# Reading a minibinder interface on a bacterial hydrolase

A phenylalanine sits among leucine, alanine and methionine side chains on a helix of the target, bacterial 2-amino-thiazoline-4-carboxylic acid hydrolase. Its ring belongs to a hydrophobic surface, bordered by charged residues, against which a 91-residue helical minibinder is modelled. All the structures and binding effects described here come from computation, and none has been measured.

Target sequence: MGDEIGQVDLLVRREIEALVAAPLIRAFMDAMGREEALGVARGVFRRLAVESGRMLKAVAGGDDLEKLRDGFALFAAGGSLEFEVKEAGPERLSLDVTRCRYAEMYREHGFEDLGTLLSCDRDYALVEGFNPKIRLERTRTIMEGADHCDFRFSLRQDRKEG

Starting binder sequence: GDKLIEKLEKKLKKHFDKDEFKAYFPISLETALSFVELVSAFMDSGAIDDADPFKDYFKDYLDSTDNELLKDLVKAIVEIIFEVFEEKKKK

Computed backbone of the complex, before any changes:
Amino acid sequence: MGDEIGQVDLLVRREIEALVAAPLIRAFMDAMGREEALGVARGVFRRLAVESGRMLKAVAGGDDLEKLRDGFALFAAGGSLEFEVKEAGPERLSLDVTRCRYAEMYREHGFEDLGTLLSCDRDYALVEGFNPKIRLERTRTIMEGADHCDFRFSLRQDRKEG
Amino acid sequence: GDKLIEKLEKKLKKHFDKDEFKAYFPISLETALSFVELVSAFMDSGAIDDADPFKDYFKDYLDSTDNELLKDLVKAIVEIIFEVFEEKKKK
Repeated sequence: MGDEIGQVDLLVRREIEALVAAPLIRAFMDAMGREEALGVARGVFRRLAVESGRMLKAVAGGDDLEKLRDGFALFAAGGSLEFEVKEAGPERLSLDVTRCRYAEMYREHGFEDLGTLLSCDRDYALVEGFNPKIRLERTRTIMEGADHCDFRFSLRQDRKEG
Repeated sequence: GDKLIEKLEKKLKKHFDKDEFKAYFPISLETALSFVELVSAFMDSGAIDDADPFKDYFKDYLDSTDNELLKDLVKAIVEIIFEVFEEKKKK
């Protein structure tokens, strides 16, 4: 089995995407205003992220938090994210991302200010596509200057009828 | 659909050898398909009549890397995006 000849890791895929998207978004921000352009872009990226979540469910073969953790490790493959598991169980999963090479890459290209749009904000829609009963809470990100990203996933359960 | 696939295939084969093409064609196609929707949404706004402002930013961001393979790949994808702009403009 060859190494990664014939495949492109996710960090490189995001770099290709951003080099196409950032100039497009910048041009429209100049023409129609920042808030309006970001609104259009968010709508598109939300739809794409929901589809990515559905694909992740299909690849993982399930939609529980253990499968989500496995999927998160795939996104971090090759060292693109460094993270620590703080809590893992059937109803809660807590991860701290301590290094984000996506943020470093966006800064290197000069579009770190679009980084939450290009990456971080997509995480909520990805989780929705994966399993809409999972809630993601995150209060800080490396992209925005924090020292870690505090991913807190919880599985919401409907009350049983008795 | 099939037109986009054929156009991207031609552009990538022009710049890449067989192994590079095999590695990068799937992601290039995914990227182009994903951003046709973005271009369509922005063009529907009516805020920009042509691709010139986009070309200026694109040039700046390509200069932010000296990875020639990456530059060639992104150029091929963006040429497809320019064609979408031109097609939408004619309508």

Substitutions are always in the binder, and each mutant is compared with the parent, the best design up to that point.

## The binder's three contact helices

The first mutant has glycine in place of Glu37 and phenylalanine in place of Pro53. The pair is predicted to be tolerated, without real gain, so the parent stays. On helix 2, glycine gives up a salt bridge to target Arg47 and contact with target Val44. On helix 3, the new ring rests against target Ala27, which proline only grazes. A loss and a gain may be cancelling.

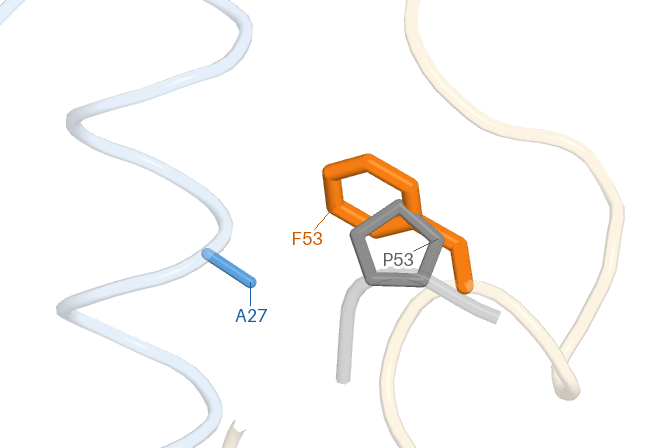
Phenylalanine in place of Pro53 near target Ala27, with the old side chain gray, the new one orange and the target's residues blue. In every panel, a dashed line is a polar contact in that particular model; only those that persist from model to model count as bonds in the text.

With phenylalanine in place of Lys22 and alanine in place of Val74, predicted binding is far weaker. The mutant cannot be placed reliably on the target. In the parent, Lys22 has no lasting target contact, whereas Val74 on helix 4 meets target Ile16 and Leu19. Shrinking that hydrophobic side chain is a plausible cause, though the substitutions are not separated.

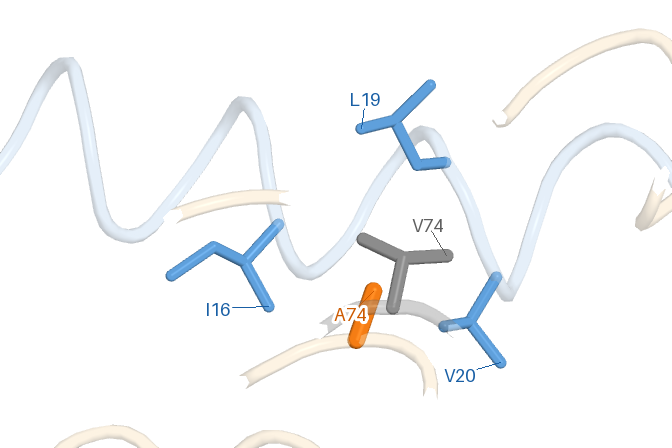
Alanine in place of Val74, beside target Ile16, Leu19 and Val20.

Valine in place of Ile27, together with serine in place of Ala41, is predicted to boost binding, and this mutant becomes the parent. Both lie on helix 2. Valine keeps isoleucine's contact with target Arg13 and adds target Ile16, while serine, like the alanine before it, only brushes target Val40. The smaller branched side chain may fit better, but the gain belongs to the pair.

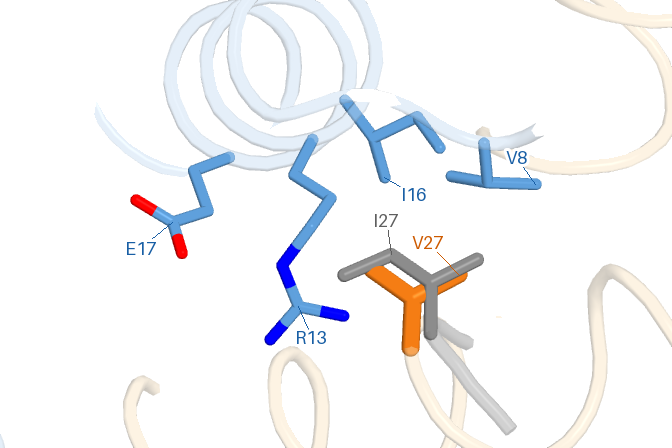
Valine in place of Ile27, among target Val8, Arg13, Ile16 and Glu17.

A mutant with arginine in place of Val27 and methionine in place of Phe42 is expected to be a much weaker binder. Arginine loses target Ile16 and brings a positive charge close to target Arg13. Methionine keeps target Phe28, Met32 and Val40 but loses Ala37. The binder shifts, and its Glu30 no longer pairs with target Arg13. Charge repulsion and the missing ring could both contribute.

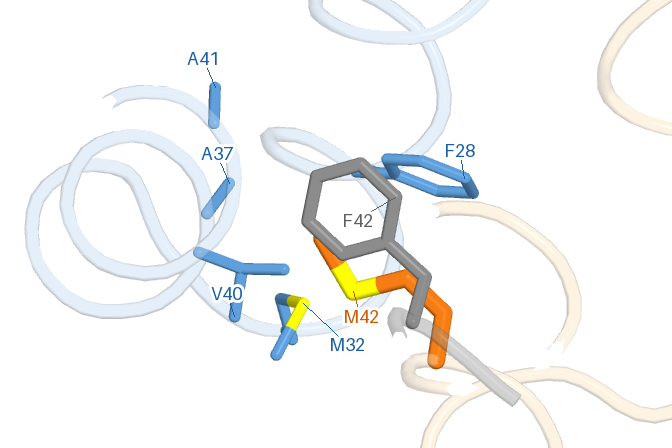
Methionine in place of Phe42, with target Phe28, Met32, Ala37, Val40 and Ala41.

## Helix 3 and the flanking helices

Phenylalanine in place of Pro53 now comes with alanine in place of Phe54. This mutant is predicted to bind far more tightly, and both substitutions are carried forward. Binder Phe53 lies against target Ala27, Phe28 and Ala31, a nonpolar patch well suited to a ring, while position 54 keeps only a light touch on target Leu24. In the first mutant, which retains Phe54, the same ring reaches only target Ala27, so removing its bulky neighbor may give it room. Elsewhere, binder Tyr24 gains target Ile16 and binder Val39 gains target Phe28, although binder Ser64 loses its hydrogen bond to target His109.

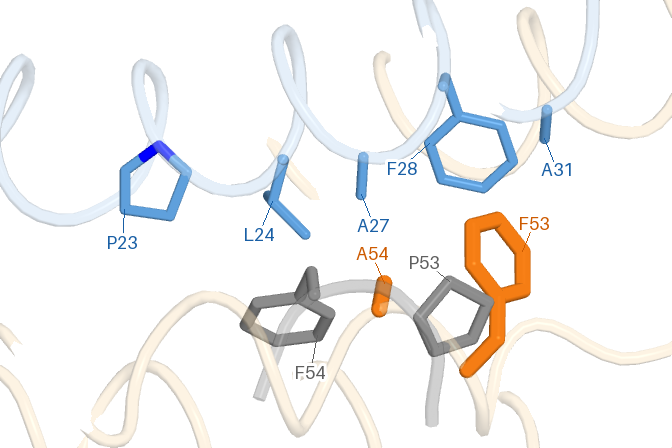
Phenylalanine in place of Pro53 and alanine in place of Phe54, with target Leu24, Ala27, Phe28 and Ala31.

Arginine in place of Tyr57 and valine in place of Phe58 are predicted to diminish binding greatly. Arginine turns a hydrogen bond with target Asp30 into a salt bridge, but loses target Pro23 and Arg26. The shorter valine no longer reaches target Val20. A new charge pair apparently cannot make up for the surface these helix 3 rings cover.

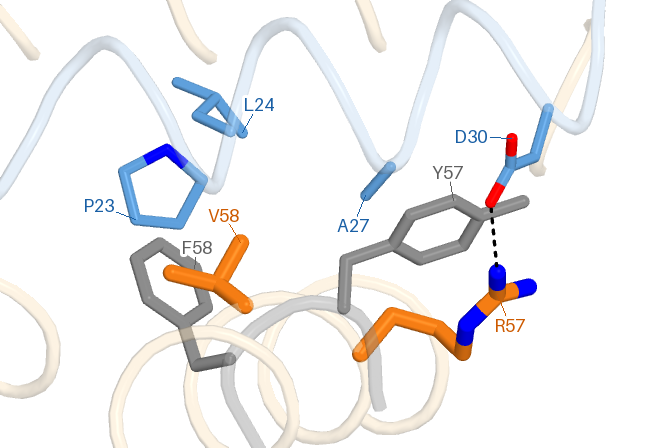
Arginine in place of Tyr57 and valine in place of Phe58, with the old binder laid onto the new pose near target Pro23, Leu24, Ala27 and Asp30.

Serine in place of Gly46, paired with lysine in place of Leu70, is predicted to be very damaging. Serine, at the end of helix 2, makes fuller contact with target Met32. Lysine, on helix 4, forms a salt bridge with target Glu15 but loses target Leu19, and binder Leu73 and Val78 lose target Ile16 and Val20, respectively. Looser hydrophobic packing along helix 4 probably outweighs the added contacts.

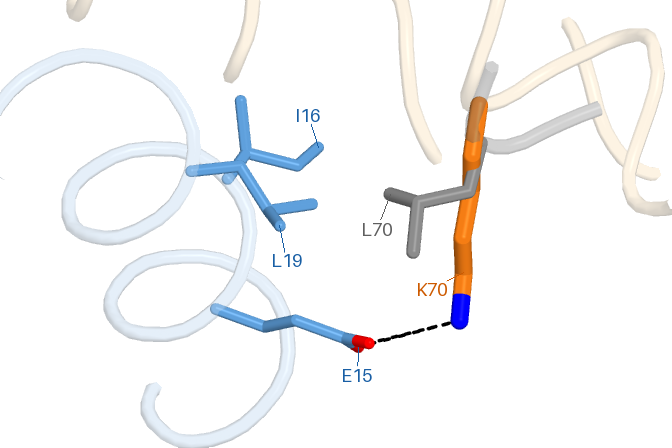
Lysine in place of Leu70, beside target Glu15, Ile16 and Leu19.

The mutant carrying alanine in place of Ser45 and phenylalanine in place of Tyr61 is predicted to bind much more weakly. Position 45 remains marginal, while Phe61 on helix 3 gains target Ala22, Pro23, Arg26 and Phe111. These local contacts do not explain the result. The cost may lie on helix 2, where binder Glu37, Val39 and Phe42 lose target Val44, Phe28 and Ile25, respectively.

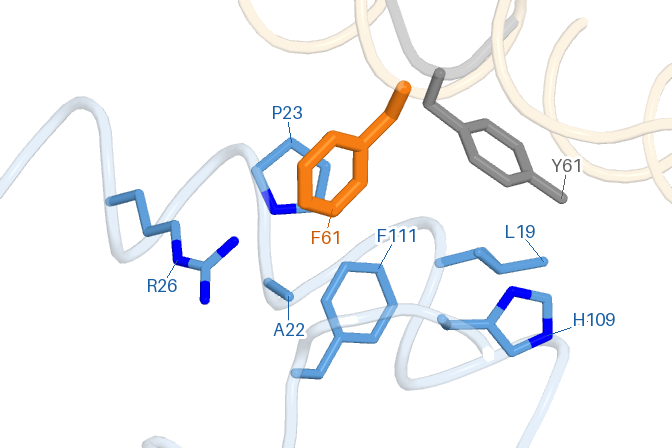
Phenylalanine in place of Tyr61, near target Ala22, Pro23, Arg26, His109 and Phe111.

## Along the target helix from Val12 to Met32

Leucine in place of Lys22 and phenylalanine in place of Tyr24 leave predicted binding about the same, and the parent is kept. Both sit early in helix 2. Leucine finds no consistent partner, and phenylalanine meets target Val8 and Ile16 just as tyrosine does. This suggests that the ring supplies the contact and the hydroxyl adds little.

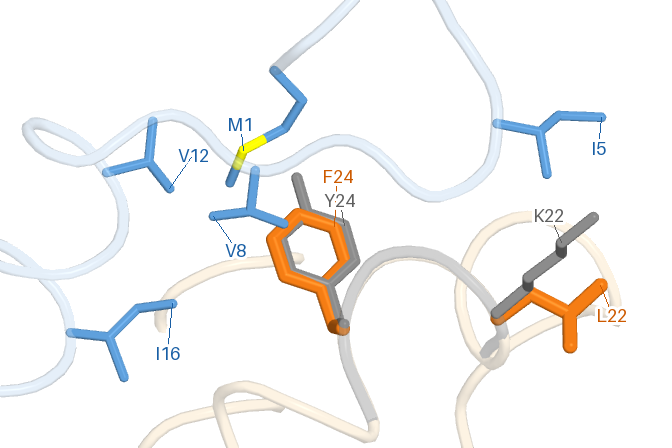
Leucine in place of Lys22 and phenylalanine in place of Tyr24, with target Ile5, Val8, Val12 and Ile16.

Putting lysine in place of Thr31 and arginine in place of Phe35 is predicted to diminish binding sharply. No dependable bound arrangement emerges. In the parent, both helix 2 residues touch target Val20, and Phe35 also meets target Glu17, Ala21 and Phe45. Despite the glutamate, this patch is mostly nonpolar, and burying long, charged side chains there is likely to be costly.

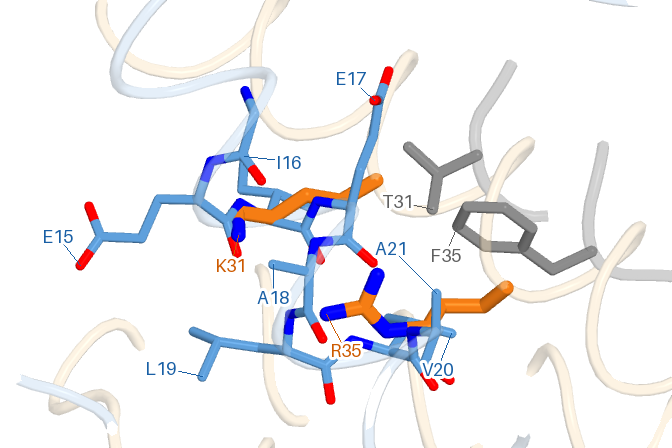
Lysine in place of Thr31 and arginine in place of Phe35, laid onto the parent's pose near target Glu17, Val20 and Ala21.

With threonine in place of Ser41 and histidine in place of Phe53, the design is expected to be a far weaker binder. Threonine makes fuller contact with target Val40. Histidine keeps target Ala27 and hydrogen-bonds to target Asp30, but leaves target Phe28 and Ala31. The more polar ring seems a poor match for that hydrophobic patch, though threonine may share the blame, since helix 2 loses contacts too.

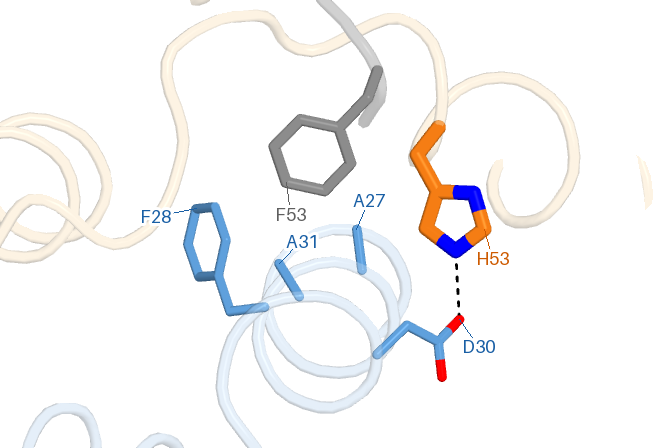
Histidine in place of Phe53, beside target Ala27, Phe28, Asp30 and Ala31.

Alanine in place of Val74 and histidine in place of Val78 are predicted to be highly damaging. On helix 4, alanine only skims target Leu19, while histidine keeps contact with target Val20 and hydrogen-bonds to its backbone. Binder Phe42, Met43 and Phe58 also lose some packing. Both mutants containing Ala74 fare badly, which suggests that valine's bulk matters, although neither tests it alone.

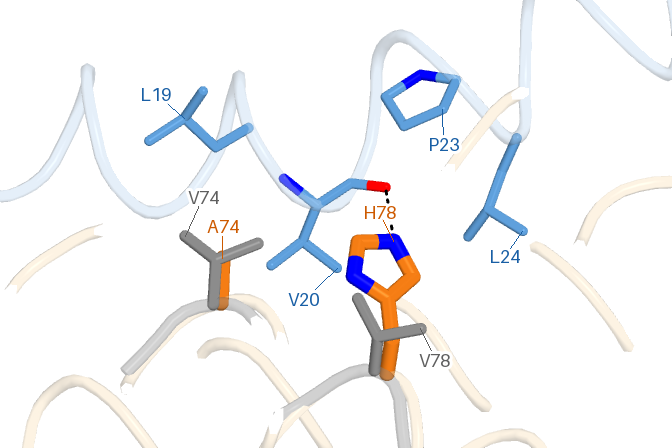
Alanine in place of Val74 and histidine in place of Val78, with target Leu19, Val20, Pro23 and Leu24.

## The pocket between target Phe28 and Val40

For glutamine in place of Ala23 with aspartate in place of Phe42, predicted binding is much weaker. The mutant's position on the target is uncertain. In the parent, Ala23 merely grazes a target loop, but Phe42 nestles among target Ile25, Phe28, Met32, Ala37, Val40 and Ala41. A carboxylate would shed water there with no charged partner, making aspartate the likelier cause.

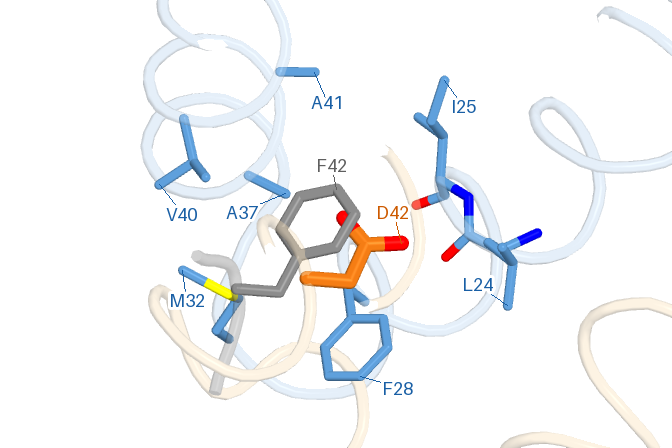
Aspartate in place of Phe42, laid onto the parent's pose among target Ile25, Phe28, Met32, Ala37 and Val40.

Leucine in place of Phe42 and serine in place of Gly46 are predicted to be tolerated, with no clear advantage, so the parent stands. Leucine retains target Phe28, Ala37 and Val40, while binder Ser46 meets target Met32 and binder Leu38 picks up target Ile25. A smaller hydrophobic residue may suffice when neighbors cover some of what it leaves. Serine's acceptance here also points to Lys70 as the trouble in the earlier Ser46 mutant.

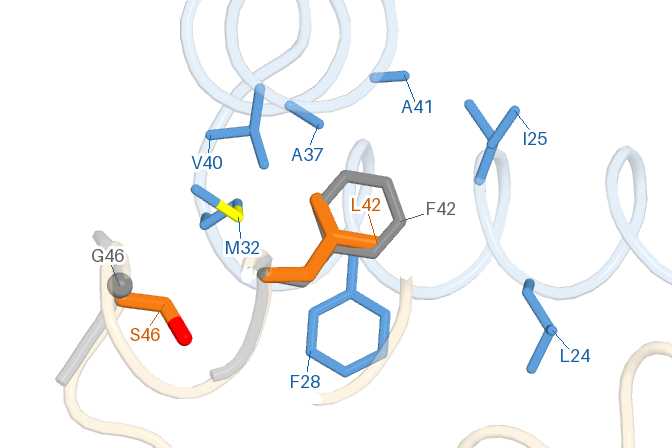
Leucine in place of Phe42 and serine in place of Gly46, with target Ile25, Phe28, Met32, Ala37 and Val40.

## The polar rim and the packing beside it

A mutant with threonine in place of Glu30 and phenylalanine in place of Tyr57 is predicted to bind far more weakly. It yields no trustworthy model of the complex. Threonine cannot form the parent's salt bridge to target Arg13, and phenylalanine lacks a hydroxyl to hydrogen-bond with target Asp30. Either polar link, or both, may help hold the binder in register.

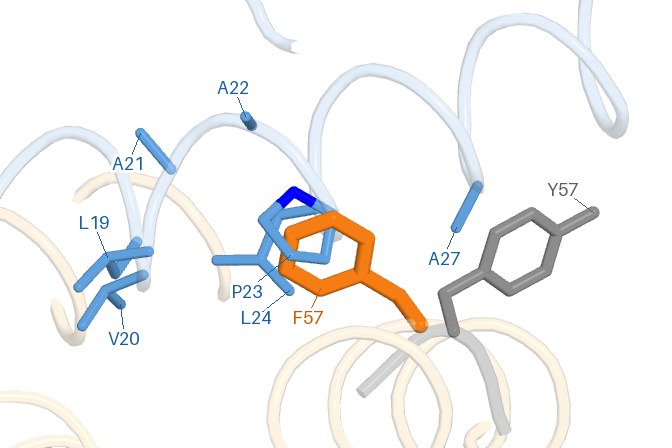
Phenylalanine in place of Tyr57, laid onto the parent's pose near target Pro23, Leu24 and Ala27.

Alanine in place of Val27 plus glutamine in place of Leu70 is predicted to diminish binding severely. With the mutant's placement unresolved, only the parent offers clues: its Val27 meets target Val8, Arg13 and Ile16, and its Leu70 meets target Glu15 and Leu19. Shrinking one side chain and making the other polar probably strips packing from this end of the site.

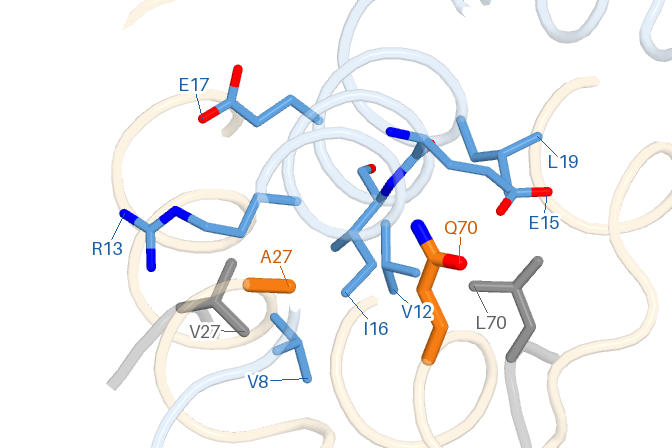
Alanine in place of Val27 and glutamine in place of Leu70, laid onto the parent's pose near target Val8, Arg13, Glu15, Ile16 and Leu19.

With isoleucine in place of Leu38 and lysine in place of Phe53, the mutant is expected to be a much weaker binder. Its contacts cannot be read with confidence. The parent's Leu38 meets target Ala41 and Val44, and isoleucine, which branches nearer the backbone, may fit differently. Lysine would bring charge to the patch around target Phe28, and the result agrees with that of the histidine mutant.

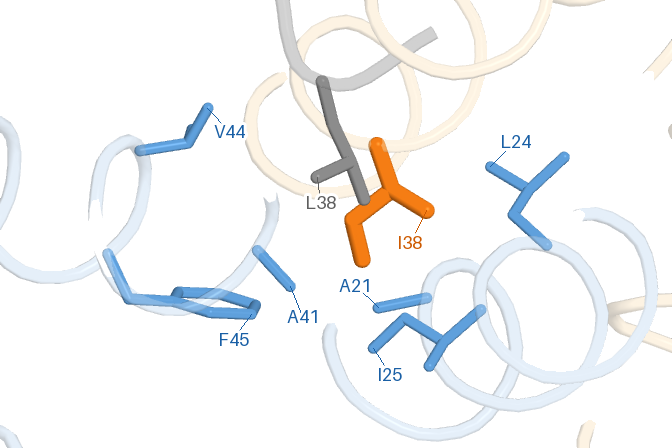
Isoleucine in place of Leu38, laid onto the parent's pose among target Leu24, Ile25, Ala41 and Val44.

Glycine in place of Ser45 and arginine in place of Tyr61 are predicted to be strongly damaging. Arginine hydrogen-bonds to the backbone of target His109 and touches target Phe111, while glycine loses serine's faint contacts. Binder Glu37 loses target Val44, and binder Phe53 loses target Ala31. As with Phe61, added contact at this edge may disturb the main interface. However, both mutants also remove Ser45, and glycine may destabilize helix 2.

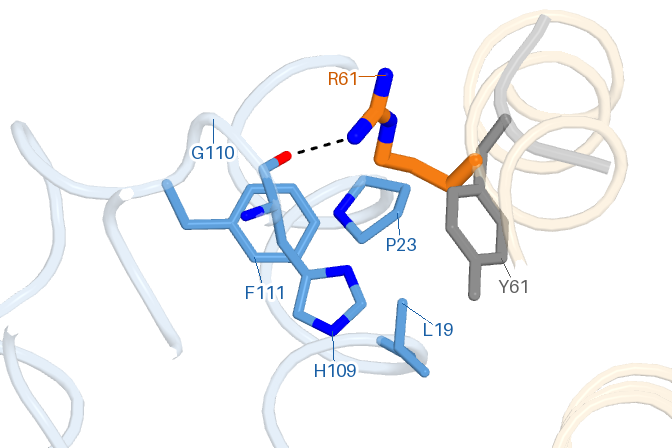
Arginine in place of Tyr61, near target Pro23, His109, Gly110 and Phe111.

## What the target wants from a binder

The best design has valine in place of Ile27, serine in place of Ala41, phenylalanine in place of Pro53 and alanine in place of Phe54. It is predicted to bind far more tightly than the starting design, and its interface is modelled with confidence.

Final binder sequence: GDKLIEKLEKKLKKHFDKDEFKAYFPVSLETALSFVELVSSFMDSGAIDDADFAKDYFKDYLDSTDNELLKDLVKAIVEIIFEVFEEKKKK

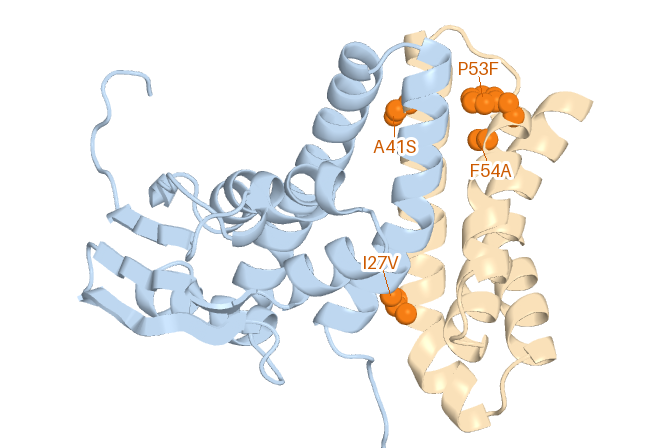
The whole final complex, with the target pale blue, the binder pale orange and the side chains that differ from the start as orange spheres.

The predictions favor continuous hydrophobic cover from target Ile16 to Met32, though paired substitutions make each positional preference an inference. Around target Phe28, they favor binder Phe53 beside a small residue at 54, and phenylalanine at 42, or leucine when accompanied by Ser46. Around target Val20, they favor rings at binder positions 35 and 58. Toward target Ile16 and Leu19, they favor binder Val27, Leu70 and Val74. At the rim, they favor keeping binder Glu30 paired with target Arg13, and binder Tyr57 with target Asp30.

The predictions disfavor charged or polar replacements at the hydrophobic anchors, positive charge beside target Arg13, and trimming binder Val27 or Val74 to alanine. They also give no support to gaining a salt bridge, a hydrogen bond or contact near target His109 at the expense of the central packing.